# Minibinder design against a Flavobacteriales death domain-containing protein

Target, a death domain-containing protein from Flavobacteriales: MKKLKLFYVVILASLLSISCESIKTAAFDQYSYQKATEIKVESNHLIENATNPYGNYETEVEELLSDLDKIIEYEKNKPYNDVSLQLWQILSDDERNLLAGFLKRWKEKGQMSEVFVSEAKSQVMEAIDLIIQYEANKNKQSKEQLISLINNY

Starting minibinder: DDDDDDDDDDERRRRRRRDERILERLLAIDPRFAIFAEAEDSGDPTVEKKVRRIQRAFRREAAARQ

This is the structural model for those sequences.
């Protein structure tokens, strides 16, 4: 009797732990999604203007790089958030040929050709769209988890 | 018995596979961009010809798979 009551408490606690873990790994984050769309717009603006001298845009580039540092710090401090963090770290790694690598190249060369800017814009926008897609899909994942709970009811 | 636990594990595996596919797609952009960046840096028409040959090969392979 008392052992049965204690047994139910242990089982209930175990079930709660499993449910919490599932929710934590898939939650939609409005800030993450909004910041990703803002960074897309800022990045598109700067890349389009990379046919102009870097010095005309240095402050705006530094602000974008600071925004990348901020979103990385934000994502780093959320539990169960390794994928979002990795996506931003890849985009922000100036040793890779993505957003940060493009900005570093523009700084080093001073000015880029129209042909390169056009191609770079397409590829960097594709990369940022993957991040936006990932953040948006967390909303879909949350719906799937809710549907699963309803079906088990 | 533990059918609910099996469903949770399957969902985690599906999310992991989706996450891995997104990471792979992002990382795949790097080498494509690098090829064009190298051509821009060098101005060497030989590099650009090599890049274009590789791009044509990728398009042929993609078309054959469809």
């Amino acid at each position: 009797m008392k052992k049965l009551k204690l047994f139910y408490v242990v089982i209930l606690a175990s079930l709660l732990s499993i449910s919490c873990e599932s929710i934590k790994t898939a939650a939609f984050d409005q800030y993450s999604y909004q910041k990703a769309t803002e960074i897309k717009v800022e990045s598109n603006h700067l890349i389009e203007n990379a046919t102009n001298p870097y010095g005309n845009y240095e402050t705006e580039v530094e602000e974008l790089l600071s925004d990348l540092d901020k979103i990385i710090e934000y994502e780093k401090n959320k539990p169960y958030n390794d994928v979002s963090l990795q996506l931003w770290q890849i985009l922000s790694d100036d040793e890779r040929n993505l957003l940060a690598g493009f900005l570093k190249r523009w700084k080093e060369k001073g000015q880029m050709s129209e042909v390169f800017v056009s191609e770079a814009k397409s590829q960097v926008m594709e990369a940022i769209d993957l991040i936006i897609q990932y953040e948006a899909n967390k909303n879909k994942q949350s719906k799937e988890q809710l549907i699963s709970l309803i079906n088990n009811y | 018995d533990d059918d609910d636990d099996d469903d949770d594990d399957d969902e985690r595996r599906r999310r992991r596979r989706r996450d891995e596919r997104i990471l792979e797609r992002l990382l795949a952009i790097d080498p494509r961009f690098a090829i064009f960046a190298e051509a821009e840096d060098s101005g060497d028409p030989t590099v650009e010809k090599k890049v274009r040959r590789i791009q044509r090969a990728f398009r042929r392979e993609a078309a054959a798979r469809q």

Every structure and outcome here is computed, and none rests on a binding measurement.

## Round 1

The binder substitutions p.Glu11Lys/p.Ile22Asn are predicted to destabilize the complex. No reliable binding mode emerges. Lysine should relieve repulsion from target Glu144, but polar asparagine replaces a hydrophobic side chain lying against target Leu87 and Tyr134. The latter is the likelier cost, though neither is tested alone. The starting sequence remains the working design.

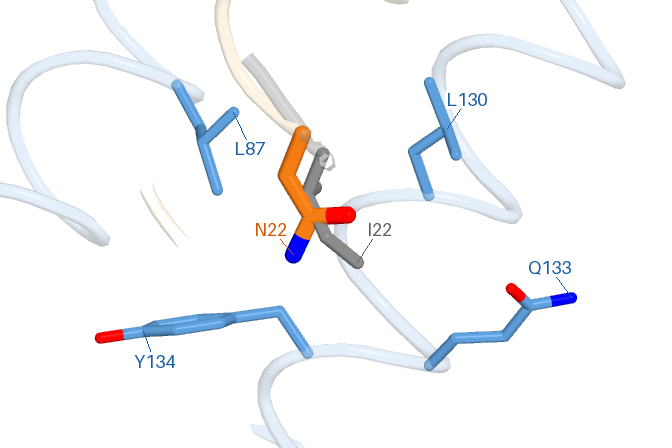
Binder p.Ile22Asn near target Leu87 and Tyr134, with the old side chain gray, the new one orange and target residues blue. The close-ups each come from a single predicted structure, whose polar contacts are dashed; some don't hold up in repeat predictions, and the text doesn't count them.

## Round 2

On its own, p.Asp30Glu is expected to hurt. Binder Asp30 forms a salt bridge with target Arg96 and hydrogen bonds with Asn97, whereas the variant cannot be placed with confidence. Since the charge is unchanged, this target loop may lack room for a longer side chain. The substitution is dropped.

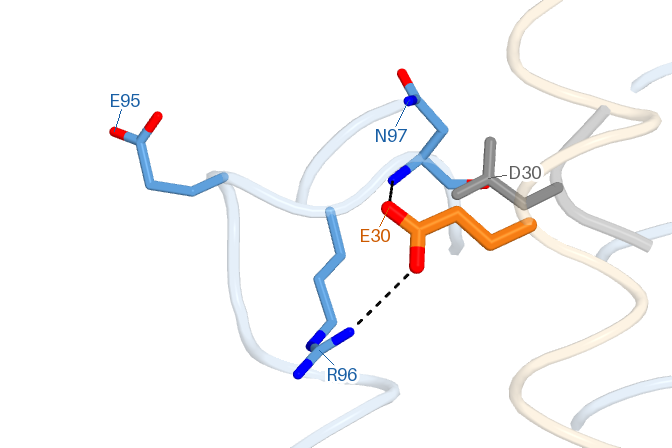
Binder p.Asp30Glu beside target Arg96 and Asn97.

## Round 3

With p.Glu11Asn/p.Asp41Phe, the modelled interface deteriorates. Its geometry becomes uncertain. Asparagine removes the charge near target Glu144, while phenylalanine cannot replace the salt bridges from binder Asp41 to target Arg105 and Lys109. A greasy ring plausibly suits that basic patch poorly. Neither is kept.

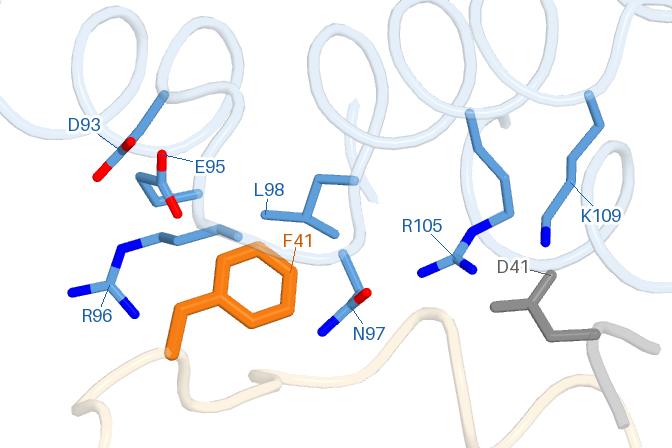
Binder p.Asp41Phe, overlaid on the earlier design's pose, with target Arg105 and Lys109.

## Round 4

The pair p.Leu26Phe/p.Asp30Ser is predicted to improve binding. The binder shifts, and its Phe26 keeps target Leu87, Ile90, Ala127 and Leu130 while exchanging Leu98 for Ile131. Binder Ser30 gives up the aspartate's polar bonds and only grazes target Arg96. Fuller hydrophobic packing may outweigh that loss, but the effects are not separated. Both enter the working design.

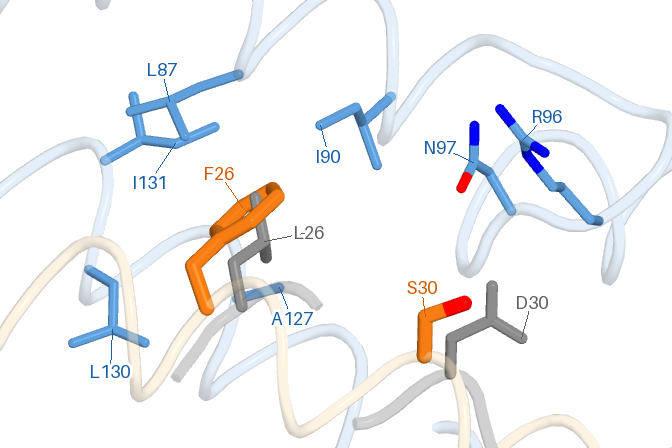
Binder p.Leu26Phe/p.Asp30Ser among target Leu87, Ile90, Arg96, Asn97 and Ile131.

## Round 5

The substitution p.Phe26Met is predicted to be severely damaging. Methionine touches the same target residues and adds Leu91, so lost neighbors at this position cannot explain the result. The pocket may prefer a rigid, flat ring to a flexible chain. Binder Phe26 stays.

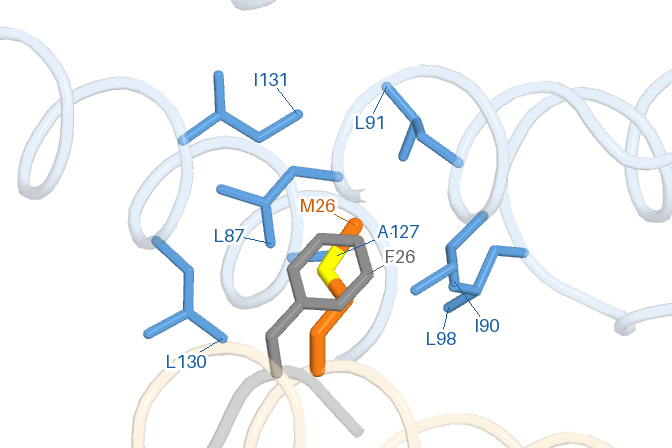
Binder p.Phe26Met among target Leu87, Ile90, Leu91, Leu130 and Ile131.

## Round 6

Together, p.Phe33Met/p.Ala37Val/p.Asp41Ser/p.Gln55Asn are predicted to be tolerated, with no clear gain. Binder Met33 loses target Leu98, Phe102 and Phe116, and binder Ser41 loses the salt bridge to target Arg105. Meanwhile, binder Met33 and Val37 reach target Asn97, and binder Asn55 preserves a hydrogen bond to target Glu119. Gains may offset losses. The working design is unchanged.

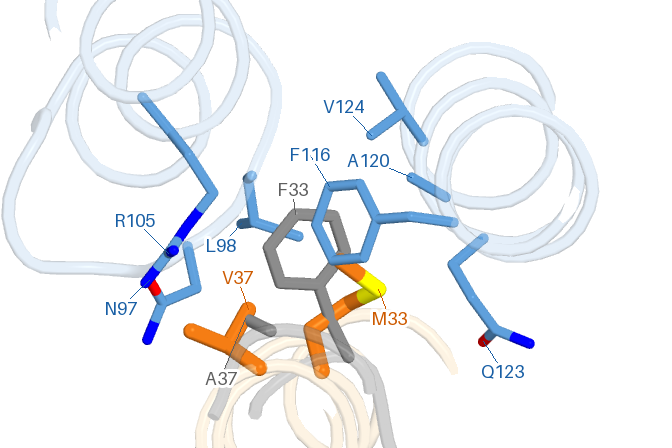
Binder p.Phe33Met/p.Ala37Val near target Asn97, Leu98, Arg105 and Phe116.

## Round 7

The modelled interface is about as good after p.Phe33Met/p.Phe36Trp/p.Ala37Val/p.Glu40Lys as before. Although the binder shifts, its Trp36 covers target Phe116 and Glu119 as phenylalanine does. Binder Lys40 retains target Phe116 but forfeits the hydrogen bonds to Ser113, which thus appear dispensable in this combination. None is carried forward.

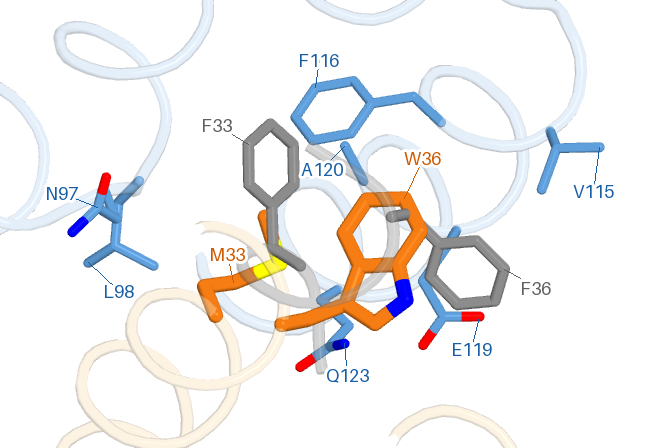
Binder p.Phe33Met/p.Phe36Trp around target Phe116, Glu119 and Gln123.

## Round 8

The set p.Arg15Asn/p.Phe26Val/p.Ala37Trp/p.Glu48Met is predicted to destabilize the complex greatly. No dependable arrangement is found. Valine probably underfills the pocket around target Leu87 and Ile131, and tryptophan may crowd target Arg105 and Phe116. The replaced binder Arg15 and Glu48 make more limited contact, with target Gln141 and Val115 respectively. The cause is not isolated, and the set is discarded.

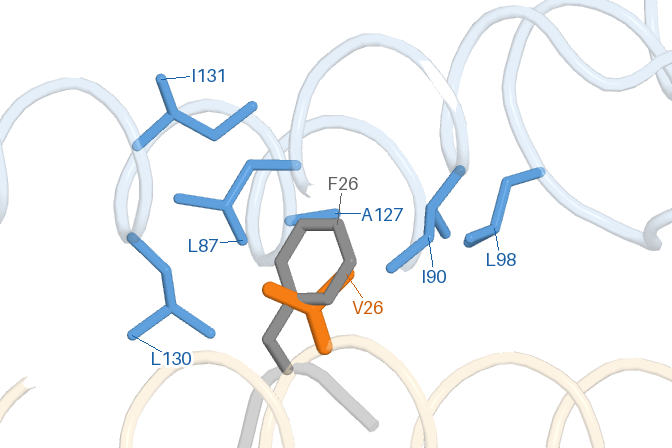
Binder p.Phe26Val amid target Leu87, Ile90, Leu130 and Ile131.

## Round 9

The pair p.Asp4Thr/p.Arg32Asn is expected to hurt considerably. Binder position 4 has no persistent target contact in either form, and the shorter Asn32 scarcely reaches target Gln123, against which arginine rests. The binder moves, and its Glu40 loses target Met112 and the hydrogen bond to the Ser113 backbone. These changes do not reveal which substitution is responsible, and both are dropped.

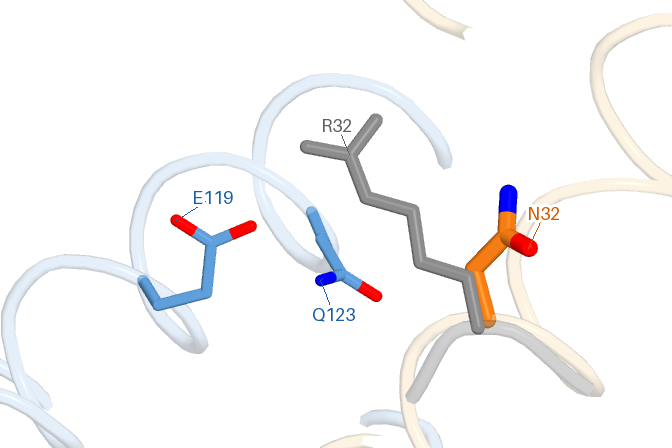
Binder p.Arg32Asn near target Glu119 and Gln123.

## Round 10

The combination p.Asp9Glu/p.Arg13Glu/p.Glu48Leu is predicted to stabilize the complex. Binder positions 9 and 13 stay off the interface. On the binder's second helix, Leu48 keeps target Val115 and adds Phe116, while binder Asp41 gains a salt bridge to target Lys109. Replacing a charge beside hydrophobic residues is a plausible, unisolated explanation. All three join the working design.

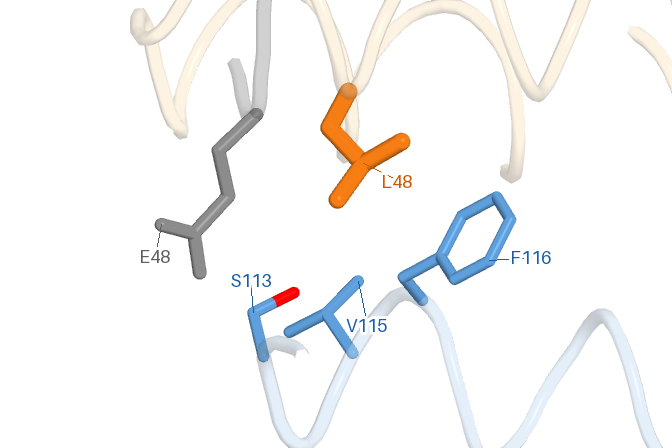
Binder p.Glu48Leu beside target Val115 and Phe116, with the old binder overlaid on the new pose.

## Round 11

Under p.Glu11Tyr/p.Arg32Asn/p.Phe36Met, the modelled interface deteriorates sharply. Binder Tyr11 trades a salt bridge with target Lys140 for a hydrogen bond to the Gln141 backbone. Binder Asn32 loses arginine's bonds to target Gln123 and Glu126, while binder Met36 extends to target Ala120 and Gln123. The added packing may not repay the lost charge pairs. The working design stands.

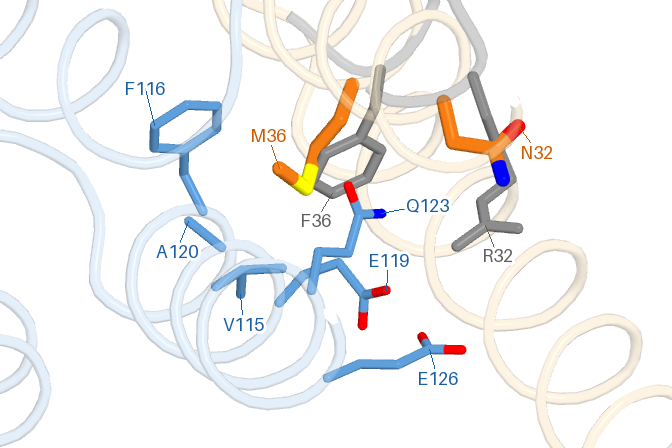
Binder p.Phe36Met/p.Arg32Asn near target Phe116, Ala120, Gln123 and Glu126.

## Round 12

Alone, p.Ile29Leu is predicted to be neutral. Leucine retains target Leu98, Glu126 and Ala127 and lets go of Gln123. This spot seems to accept either hydrophobic isomer. Binder Ile29 remains in the working design.

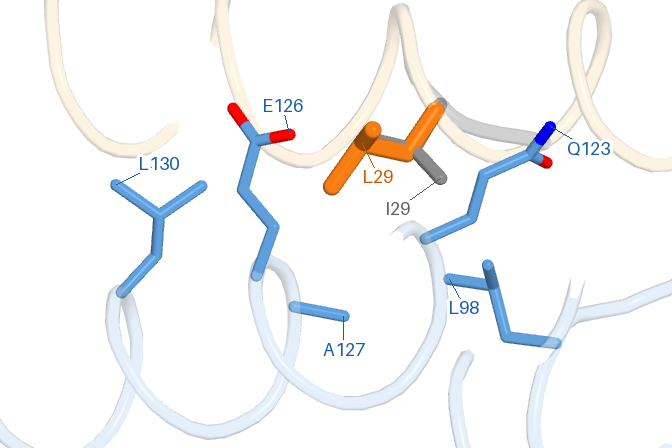
Binder p.Ile29Leu among target Leu98, Gln123, Glu126 and Ala127.

## Round 13

The substitution p.Phe36Leu is predicted to be advantageous. Leucine keeps target Phe116 and Glu119 and adds Ala120, while nearby binder Phe33 regains target Phe102. A compact, branched side chain may seat better against this target helix, although tryptophan's tolerance in round 7 argues against a simple size limit. Binder Leu36 is adopted.

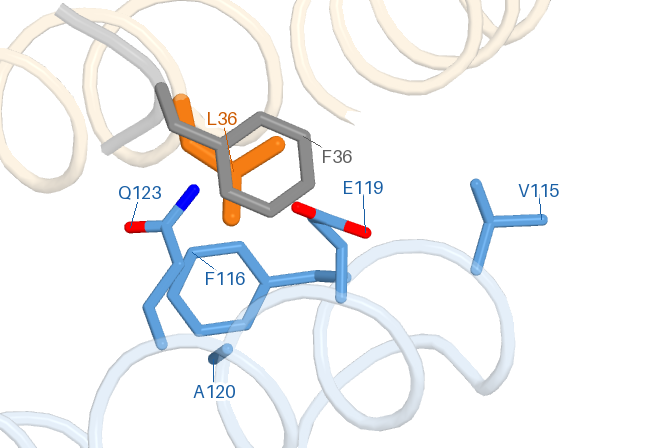
Binder p.Phe36Leu against target Phe116, Glu119 and Ala120.

## Round 14

With p.Ile22Leu/p.Leu23Ile/p.Ile29Leu/p.Arg32Asn, the modelled interface improves. Yet each position loses contact: binder Leu22 with target Tyr134, binder Ile23 with target Leu87, binder Leu29 with target Leu98 and Gln123, and binder Asn32 with target Glu126.

The gain may come from binder Arg59, which now hydrogen-bonds to target Ser122 and lies against Gln123, perhaps using room vacated by binder Arg32. No single substitution earns the credit, but Asn32, also present in rounds 9 and 11, is evidently acceptable in some settings. All four are carried forward.

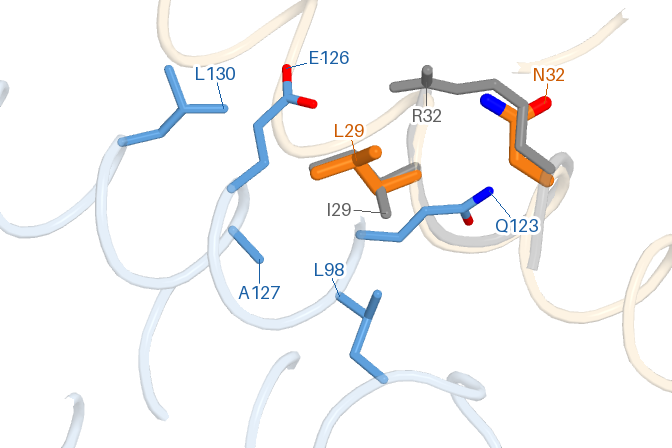
Binder p.Ile29Leu/p.Arg32Asn near target Leu98, Gln123 and Glu126.

## Round 15

The set p.Leu29Ser/p.Ala37Pro/p.Gln55Glu/p.Arg59His is predicted to impair binding severely. The binder has no credible placement. Serine offers little to pack against target Ala127, and proline probably distorts the binder helix beside target Phe116. Glutamate introduces charge where binder Gln55 bonds to target Gln123, and histidine is unlikely to sustain arginine's salt bridges to target Glu119 and Glu126. Any could contribute, and none is kept.

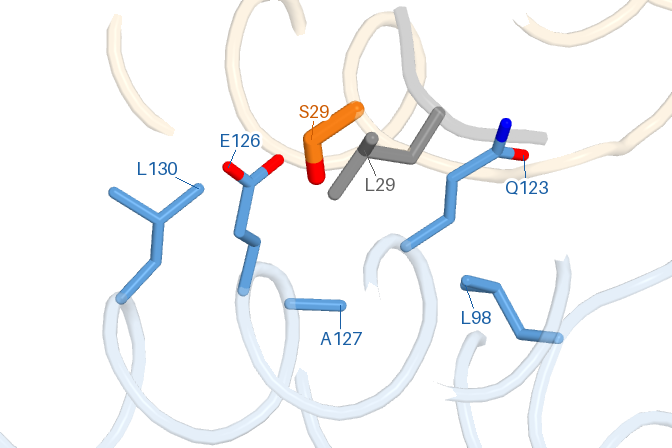
Binder p.Leu29Ser near target Glu126 and Ala127.

## Round 16

The combination p.Asp4Thr/p.Arg25Phe/p.Gln55Val is predicted to be highly damaging. Binder Phe25 still touches target Leu130 but cannot form arginine's salt bridge to Glu126, and binder Val55 loses the hydrogen bond to target Gln123. The binder shifts, possibly for want of these polar anchors. Its Thr4 makes no lasting contact, though an indirect effect remains possible. The working design is retained.

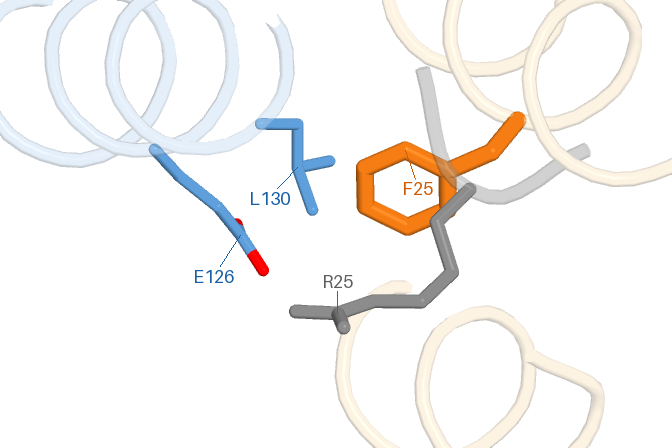
Binder p.Arg25Phe beside target Glu126 and Leu130.

## Round 17

The substitutions p.Leu29Glu/p.Ala37Leu/p.Glu40Lys/p.Gln55Arg are expected to hurt badly. The complex has no trustworthy geometry. Binder Glu29 would put a like charge beside target Glu126, and binder Leu37 may crowd target Phe116. Binder Lys40 and Arg55 replace hydrogen-bond partners of target Ser113 and Gln123 respectively. Lys40 is tolerated within round 7, making the others likelier suspects. None is adopted.

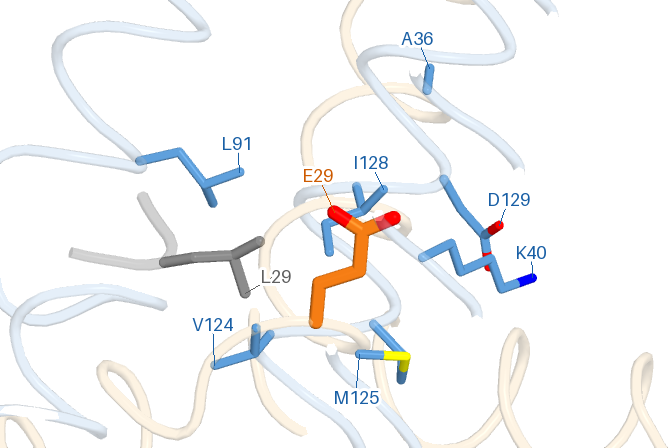
Binder p.Leu29Glu, overlaid on the earlier design's pose, with target Lys40, Val124, Met125, Ile128 and Asp129.

## The best design and what the predictions favor

The working design from round 14, which also carries the substitutions of rounds 4, 10 and 13, is the best overall. It is predicted to bind far better than the start, with a confidently modelled interface.

Final minibinder: DDDDDDDDEDERERRRRRDERLIERFLALSPNFAILAEAEDSGDPTVLKKVRRIQRAFRREAAARQ

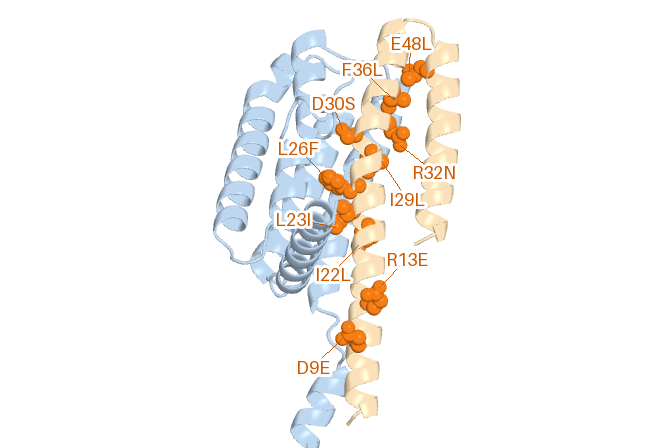
The final complex, with the target pale blue, the binder pale orange and side chains differing from the start as orange spheres.

The predictions favor two hydrophobic anchor regions. Binder Phe26 fills the pocket of target Leu87, Ile90, Leu98, Ala127, Leu130 and Ile131, flanked by aliphatic residues at binder positions 22, 23 and 29. Around target Phe116, they favor binder Leu36 and Leu48, alongside Phe33 and a small residue at 37. The single-substitution evidence is for phenylalanine over methionine at 26 and leucine over phenylalanine at 36.

At the edges, the models favor complementary polar side chains. Binder Arg25, Arg56 and Arg59 serve the acidic patch of target Glu119 and Glu126, and binder Gln55 bonds to target Gln123. Binder Asp41 meets target Arg105 and Lys109, although it and Glu40 can be replaced in some combinations. Binder position 30 suits a short polar residue against the target's Arg96 loop.

The clearest predicted liabilities are binder Met26 and Glu30. On weaker evidence from combined substitutions, the predictions also disfavor polar residues at binder positions 22 and 29, valine at 26, bulk or proline at 37, and hydrophobic replacements at 25, 41 and 55.